Interviewer: The target is a DP-EP family protein from Shewanella.

Target sequence: MSALNNQETIINVIVTLENNQPIFSYTDENNNPRSGDVVMTENGLISYNLIDKTARGLAFVGAAFSTPFDSVIDQVQVVNNGSTLQLSDSDQVIGNTEFRLILSNSTPGFSSHLLLSPDPEVINRPS

Starting minibinder sequence: QNIYEELAKYDKSFFKGFPQLFISMKIILEILKYQYEEAKKEGESKDELDFIQNGIDQLERELAQ

Backbone model:
């Protein structure tokens, strides 16, 4: 735990295929359903942990933002050999930012391309 | 190496000053369009082309808002 993180949010990202389409769902650490959205009221770290059930060898490669220069999120990192995407958020810029989790596939026999989640957003609020 | 990193070299100006992996949806749309054409040239199945097309359609809807 770094001294910079007063709020930590861990979300499991479960990806399945239904009718050859990726389906994203989210749980907290205890496997209770939740949204992928996060409300920040102080500086902290958001970790999305991949649970890949597609058999396509998925890994995080980053996040795509609709407004990439709005400074709501301070940093994006891929860790844990591609199975964790981390967003650092100082909660210094109040507002929301929409983004999509970006994954790649690497399974032999399938074309290599990017997959996107259908959500989420982060909302920074005053503490 | 992945195709995202190769294409992002051309378009780094979209996320200048960010650590890598911090990109715009517009850049991702261009990468998906590139991947669609490559899959088509390689004769990949309609199911795989449709899979890539669905991602393109999603981003076009979101960017039109």
């Amino acid at each position: 735990m770094s001294a910079l993180n007063n709020q930590e949010t861990i979300i499991n990202v479960i990806v399945t295929l239904e009718n050859n389409q990726p389906i994203f769902s989210y749980t907290d650490e205890n496997n209770n359903p939740r949204s992928g959205d996060v409300v920040m009221t102080e500086n902290g770290l958001i970790s999305y942990n991949l649970i890949d059930k597609t058999a396509r060898g998925l890994a995080f490669v980053g996040a795509a933002f609709s407004t990439p220069f709005d400074s709501v999120i301070d940093q994006v990192q891929v860790v844990n050999n591609g199975s964790t995407l981390q967003l650092s958020d100082s909660d210094q810029v109040i507002g929301n930012t929409e983004f999509r989790l970006i994954l790649s596939n690497s399974t032999p026999g399938f074309s290599s391309h990017l997959l996107l989640s259908p959500d989420p957003e982060v909302i920074n609020r005053p503490s | 190496q992945n195709i995202y990193e190769e294409l992002a070299k051309y378009d780094k100006s979209f996320f200048k000053g960010f650590p890598q992996l911090f990109i715009s949806m517009k850049i991702i749309l261009e990468i998906l369009k590139y991947q669609y054409e490559e899959a088509k040239k390689e004769g990949e199945s309609k199911d795989e082309l449709d899979f890539i097309q669905n991602g393109i359609d999603q981003l076009e809807r979101e960017l039109a808002q």

Designer: All structures and binding outcomes here are computed predictions rather than measurements.

Interviewer: What do Phe22→Ile and Met25→Lys do in the binder?

Designer: Computed binding goes up, so this becomes the working design. On the binder's strand, Ile22 keeps the target's Phe65 and Val76, trading Ile73, Asp74 and Gln75 for Pro68. Lys25, in the second helix, retains methionine's backbone hydrogen bond to the target's Phe65 and adds a hydrogen bond to Ser66 and a salt bridge to Glu98, despite the positive Arg100 nearby. Either change could be responsible.

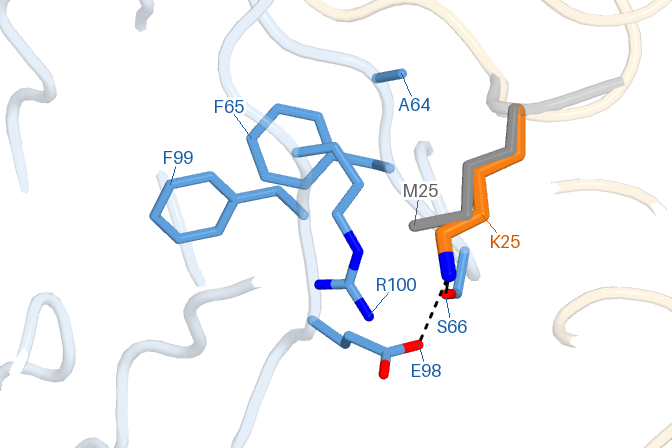
Met25→Lys near the target's Phe65, Ser66, Glu98 and Arg100, with the old side chain gray, the new one orange and target residues blue. Each close-up shows one of several predicted models, with close polar atoms joined by dashes; the text counts only contacts that most of the models share.

Interviewer: And Glu44→Asp, in a binder loop?

Designer: It is predicted to improve binding and is carried forward. Glutamate already hydrogen-bonds to the target's Ser111. Aspartate does too, and also engages that residue's backbone, so the shorter side chain seems to fit the spacing better.

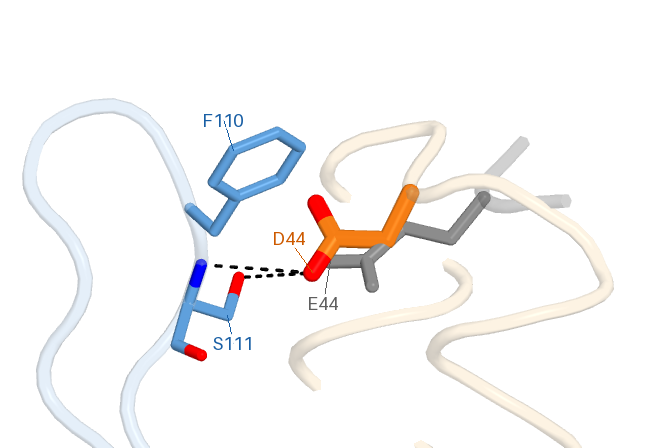
Glu44→Asp beside the target's Phe110 and Ser111.

Interviewer: What about Gln20→Gly, Phe51→Leu and Gln58→Asp together?

Designer: This candidate is expected to be a stronger binder, and all three changes join the working design. Gly20, in a loop, forms a backbone hydrogen bond with the target's Val76, which glutamine only grazed. In the third helix, Leu51 keeps the target's Leu17, Asn20, His113 and Leu115 while releasing Pro22 and Arg56. Asp58 exchanges a hydrogen bond to the target's Ser117 backbone for a salt bridge with Arg100. No single change can take the credit, and the binder's Lys25 loses its salt bridge along the way.

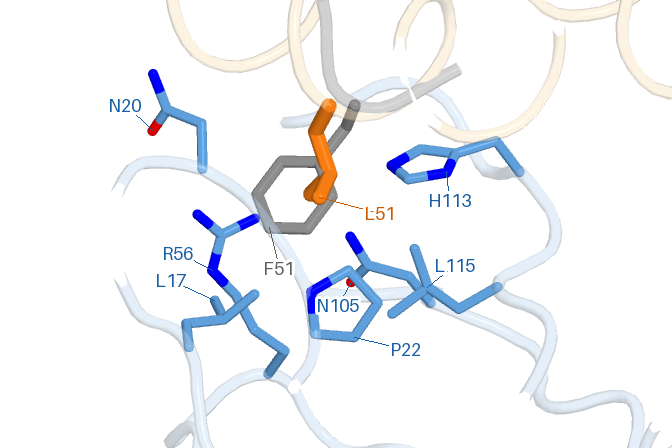
Phe51→Leu among the target's Leu17, Asn20, Pro22, Arg56, His113 and Leu115.

Interviewer: How does Asp58→Pro fare?

Designer: Computed binding goes down, so aspartate stays. The salt bridge to the target's Arg100 dwindles to a faint contact, and the binder's Leu51 loses the target's Leu17. Proline has no charge to offer and may also distort the helix.

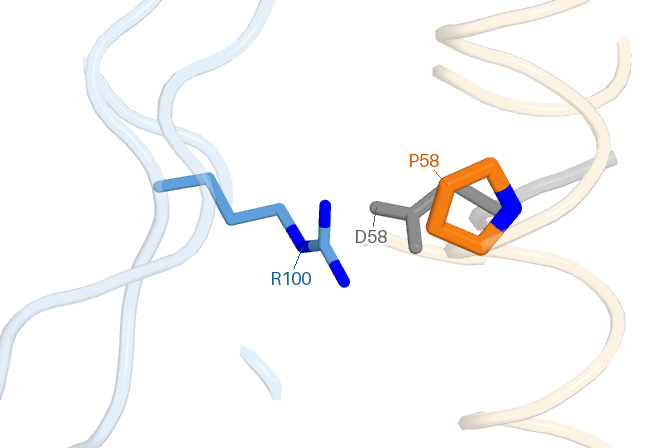
Asp58→Pro next to the target's Arg100.

Interviewer: What happens with Asp11→Ser, Lys12→Val and Glu48→Asp?

Designer: They are predicted to impair binding and are dropped. Binder positions 11 and 12, in the first helix, have little or no target contact before or after. Asp48 preserves glutamate's salt bridge to the target's Arg56 and its contact with Phe110, though the binder's Leu51 loses the target's His113. These contacts offer no clear explanation.

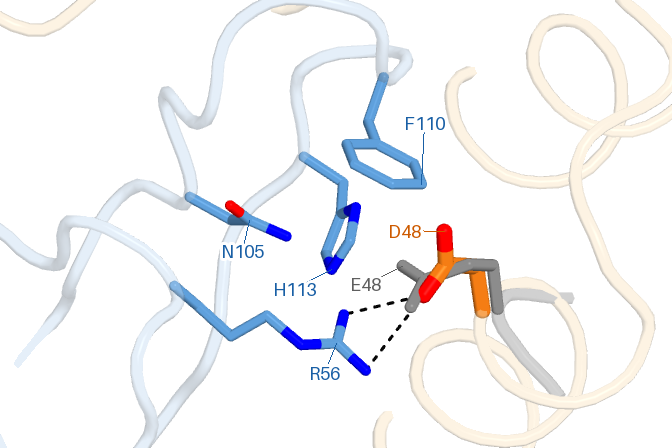
Glu48→Asp with the target's Arg56, Asn105, Phe110 and His113.

Interviewer: And Glu38→Ser with Leu59→Ala?

Designer: Computed binding falls sharply, so neither is kept. Binder position 38 only brushes the target's Ser111 either way. Leu59 rested against the target's Arg100, which alanine no longer reaches, and the binder's Asp58 loses its salt bridge there too. Leucine may support that pairing, although this candidate cannot separate the changes.

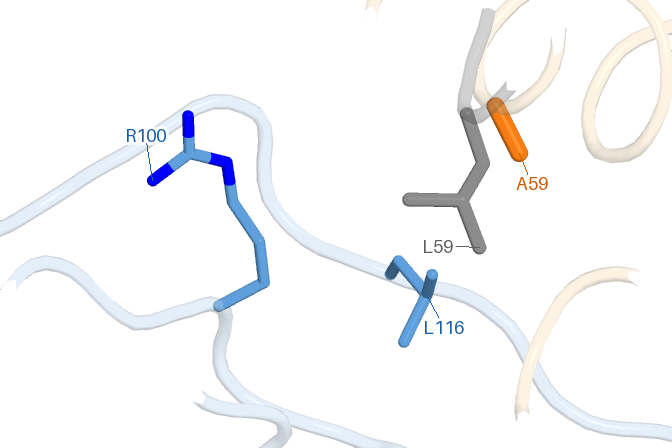
Leu59→Ala near the target's Arg100 and Leu116.

Interviewer: What if Lys25→Met restores the original residue?

Designer: The result is expected to be a much weaker binder, so lysine remains. Methionine covers the same target residues, Ala64, Phe65, Ser66, Phe99 and Arg100, and keeps the backbone hydrogen bond. It cannot make lysine's hydrogen bond to Ser66, which suggests that a polar tip matters here, even beside a like charge.

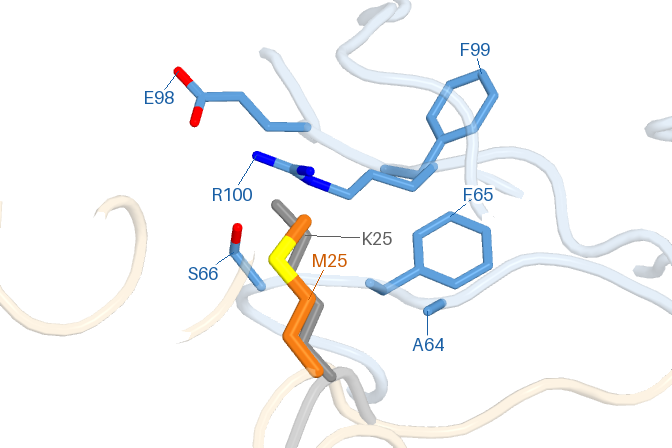
Lys25→Met with the target's Ala64, Phe65, Ser66, Glu98, Phe99 and Arg100.

Interviewer: What comes of Gly20→Pro and Gln35→Arg?

Designer: Computed binding is about the same, and the working design stands. Proline, which lacks a backbone amide hydrogen, gives up the bond to the target's Val76. Glutamine lay against the target's His113 and hydrogen-bonded to the Leu114 backbone, whereas arginine bonds to Ser112 and leans on Leu114. The gains and losses may cancel.

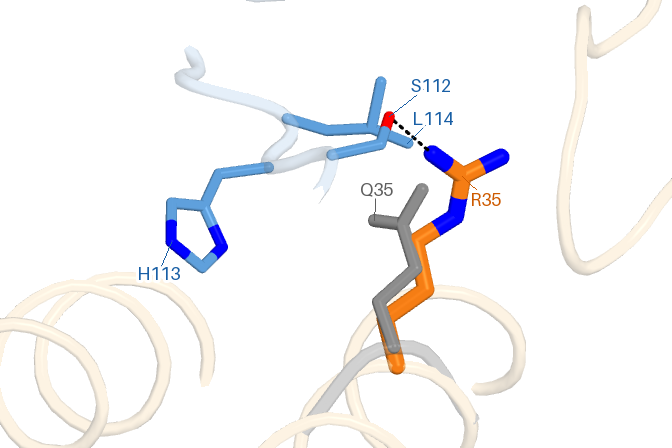
Gln35→Arg beside the target's Ser112, His113 and Leu114.

Interviewer: How about Ile28→Glu and Ile31→Tyr in the second helix?

Designer: They are predicted to impair binding severely and are discarded. No reliable bound arrangement emerges, so there are no new contacts to read. Ile28 sat against the target's Ala64, Ile102 and Leu116, while Ile31 only skimmed Leu114. Burying a charge in that hydrophobic patch is a plausible cause, though tyrosine's bulk could contribute.

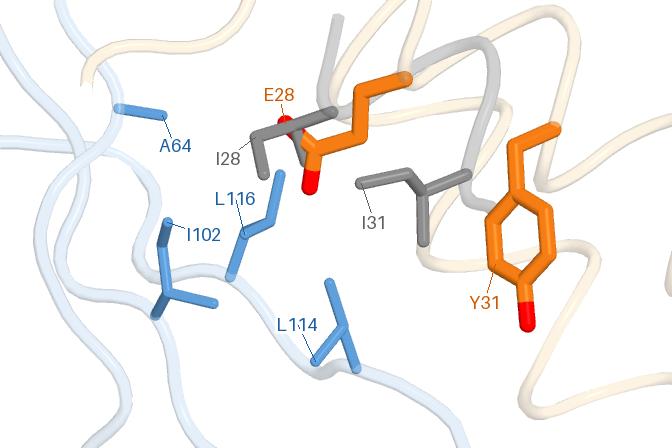
Ile28→Glu and Ile31→Tyr, laid onto the earlier design's pose, with the target's Ala64, Ile102, Leu114 and Leu116.

Interviewer: And Gly20→Gln, Leu51→Thr and Asp58→Glu?

Designer: Computed binding goes down, and they are set aside. Gln20 keeps the backbone bond to the target's Val76, so that bond does not require glycine. Glu58 still pairs with the target's Arg100. Thr51 hydrogen-bonds to the target's Gln21 and touches Pro22 and His113, but leaves Leu17, Asn20 and Leu115. Lost hydrophobic contact is the likeliest reason, though it is not isolated.

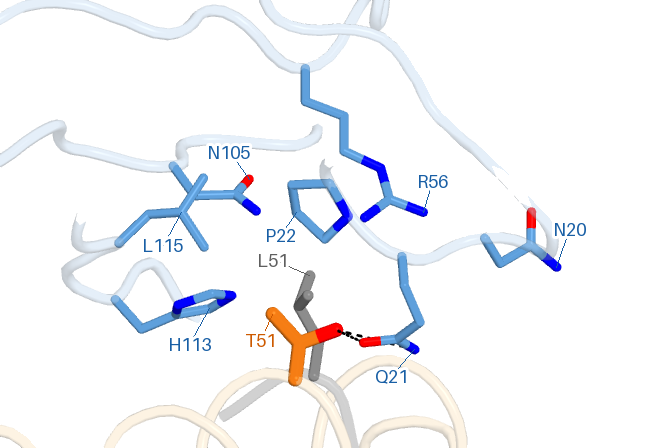
Leu51→Thr among the target's Asn20, Gln21, Pro22, His113 and Leu115.

Interviewer: What do Phe14→Ile, Ile28→Trp and Leu32→Phe do?

Designer: This candidate is expected to be a far weaker binder and is not kept. Ile14 hardly meets the target. Trp28 gains the target's Val61 and a hydrogen bond to the Ala63 backbone but leaves Leu116, while Phe32 spreads from Leu114 onto Ile102 and Leu116. Meanwhile, the binder's Ile23 loses its own backbone bond to Ala63. The larger rings may disturb the strand pairing.

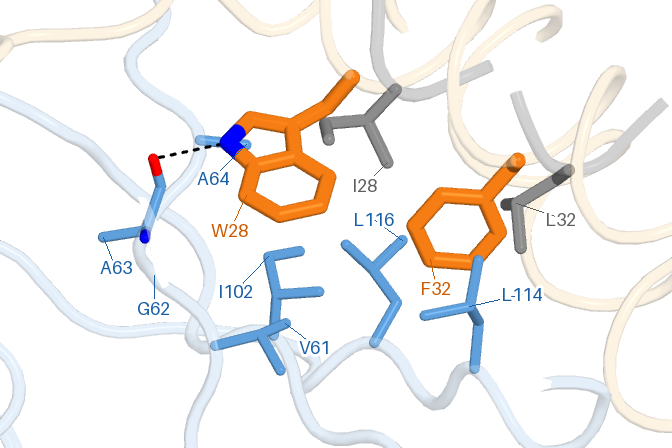
Ile28→Trp and Leu32→Phe against the target's Val61, Ala63, Ala64, Ile102, Leu114 and Leu116.

Interviewer: What about Leu59→Lys?

Designer: Computed binding drops steeply, so leucine stays. The complex can no longer be modelled with confidence. Leucine lay against the target's Arg100, and lysine would bring a like charge there. Together with the alanine candidate, this suggests a need for a sizeable nonpolar side chain.

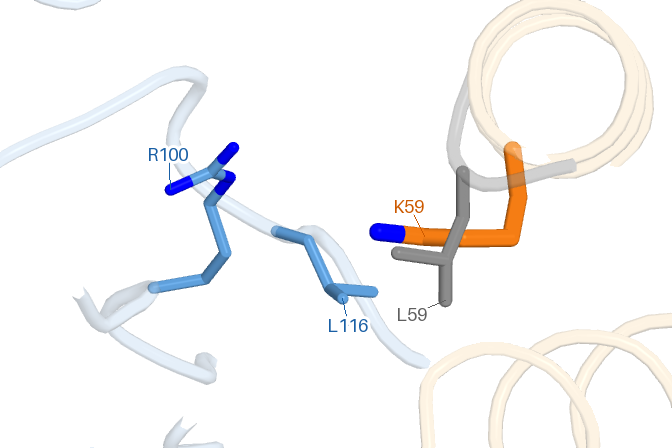
Leu59→Lys near the target's Arg100 and Leu116.

Interviewer: And Ile31→Val with Glu62→Met?

Designer: The pair is predicted to impair binding greatly and is dropped. Binder position 31 remains in marginal contact with the target's Leu114. Met62 touches the target's Arg100 but loses glutamate's salt bridge, and relief from the like charge of Glu98 apparently does not compensate. The binder's Ile28 also loses the target's Ala64, so the valine may share the blame.

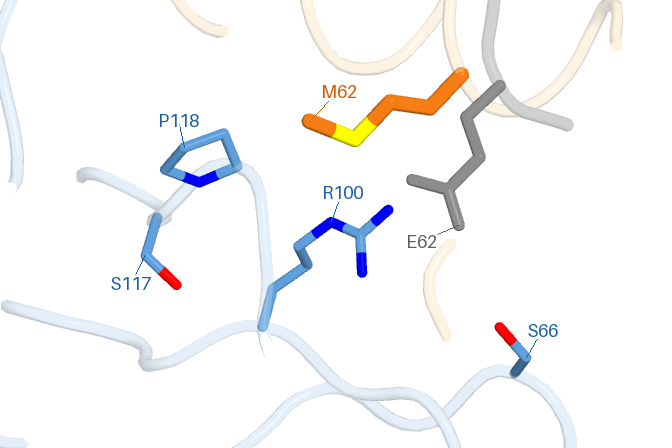
Glu62→Met with the target's Ser66, Arg100, Ser117 and Pro118.

Interviewer: What does Gly55→Gln do in the third helix?

Designer: Computed binding is essentially unchanged, so glycine remains. It had no lasting target contact, whereas glutamine meets the target's Pro22 and Leu115 and hydrogen-bonds to the backbone of Leu114 and Leu116. The contacts don't explain why this brings no gain.

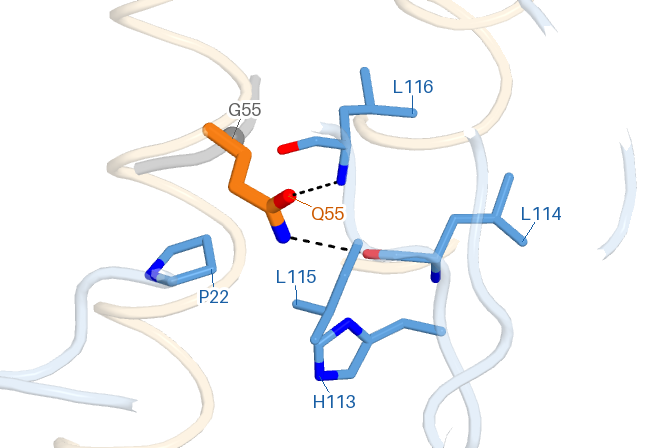
Gly55→Gln beside the target's Pro22, Leu114, Leu115 and Leu116.

Interviewer: And Tyr10→Phe?

Designer: It is expected to bind about as well, and the working design is unaltered. Neither first-helix residue makes steady contact with the target, so the hydroxyl probably matters little.

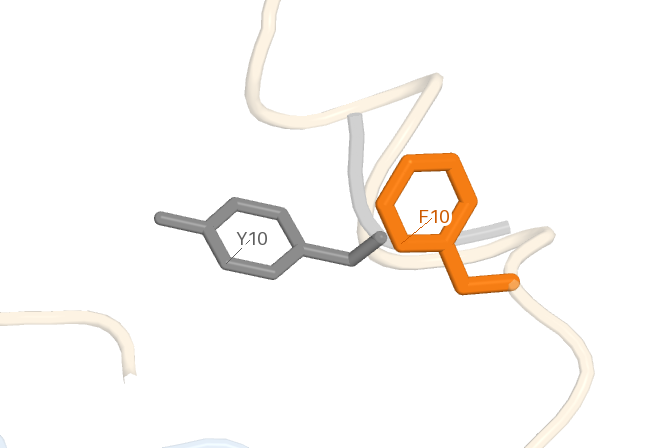
Tyr10→Phe, with the old binder laid onto the new pose and no target residue close enough to draw.

Interviewer: How do Ile22→Gln, Lys25→Met and Asp44→Glu fare together?

Designer: Computed binding goes down, and none is adopted. Gln22 keeps the target's Phe65 and Val76 but swaps Pro68 for a hydrogen bond to the Ile73 backbone. Met25 again lacks the bond to the target's Ser66, and Glu44 loses the bonds to Ser111. Those two reversals fit the earlier results, but glutamine's own effect is unresolved.

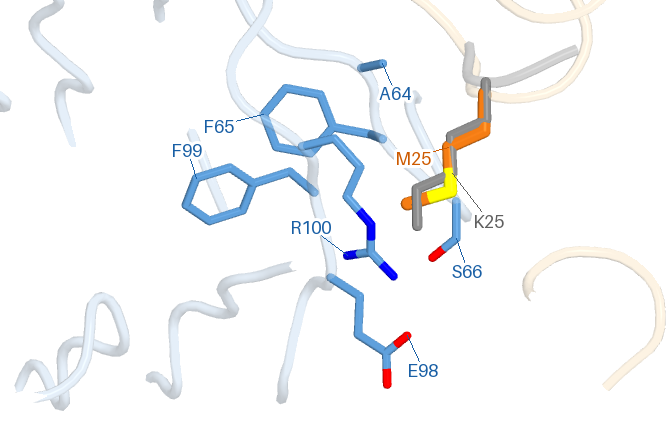
Lys25→Met near the target's Phe65, Ser66, Glu98 and Arg100.

Interviewer: What about Glu48→Asp alone?

Designer: Computed binding holds roughly steady, and glutamate stays. Either acid pairs with the target's Arg56 and contacts Phe110, although the binder's Leu51 again loses the target's His113. The earlier decline therefore probably involved Asp11→Ser or Lys12→Val, perhaps through the binder's own fold.

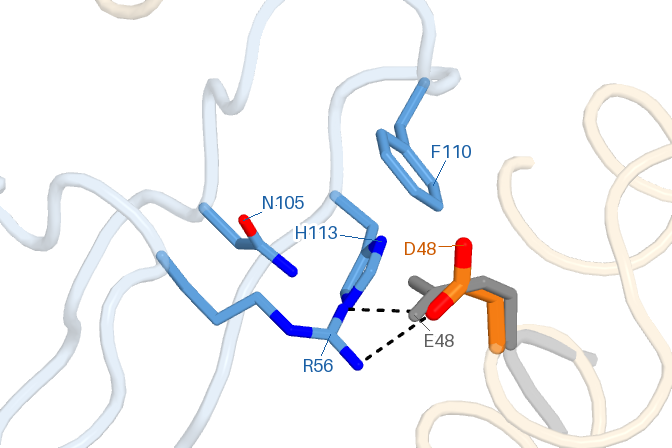
Glu48→Asp beside the target's Arg56, Phe110 and His113.

Interviewer: And Ile23→Leu with Ile28→Asn?

Designer: This is expected to be a much weaker binder and is discarded. It sits differently on the target. Leu23 loses the backbone bonds to the target's Ala63 and Phe65, only grazing Val61, Gly62 and Ile102, and Asn28 leaves the hydrophobic patch. Leucine's lower strand preference and asparagine's polarity could both contribute.

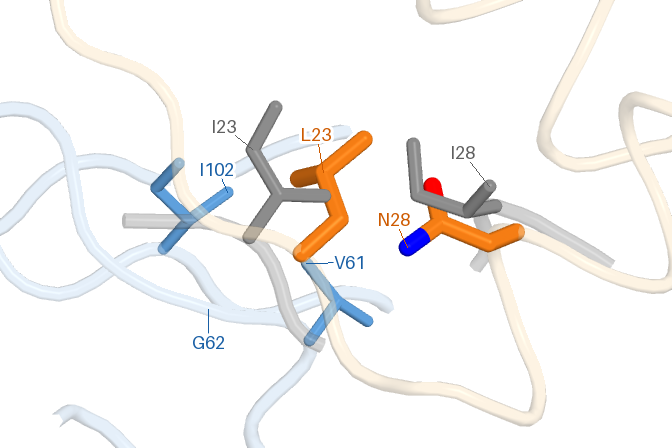
Ile23→Leu and Ile28→Asn, with the old binder laid onto the new pose, near the target's Val61, Gly62 and Ile102.

Interviewer: Which design comes out best overall?

Designer: The working design, carrying Gln20→Gly, Phe22→Ile, Met25→Lys, Glu44→Asp, Phe51→Leu and Gln58→Asp. It is predicted to bind far better than the start, with a confidently modelled interface.

Final sequence: QNIYEELAKYDKSFFKGFPGLIISKKIILEILKYQYEEAKKEGDSKDELDLIQNGIDDLERELAQ

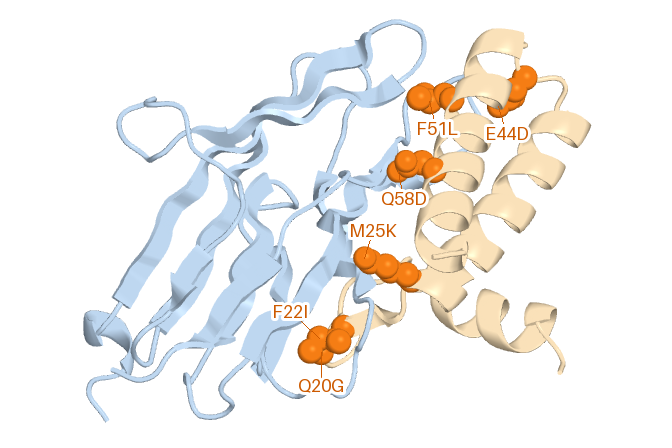
The whole final complex, with the target pale blue, the binder pale orange and side chains that differ from the start as orange spheres.

Interviewer: What does this target want from a binder?

Designer: The predictions favor a strand whose Ile23 pairs with the backbone of the target's Ala63 and Phe65. They favor medium-sized hydrophobic side chains on the binder: Ile28 and Leu32 over the target's Ala64, Ile102, Leu114 and Leu116, and Leu51 against Leu17 and Leu115. The target's Arg100 suits acids at binder positions 58 and 62, with Leu59 alongside. Binder position 25 prefers lysine, reaching the target's Ser66, position 44 prefers aspartate at Ser111, and position 48 accepts either acid opposite Arg56.

In the binder, the predictions argue against proline at 58, lysine at 59 and methionine at 25. From combined changes, they also caution against charged, polar or very bulky residues at 28, shrinking 59, a small polar residue at 51 and removing the acid at 62.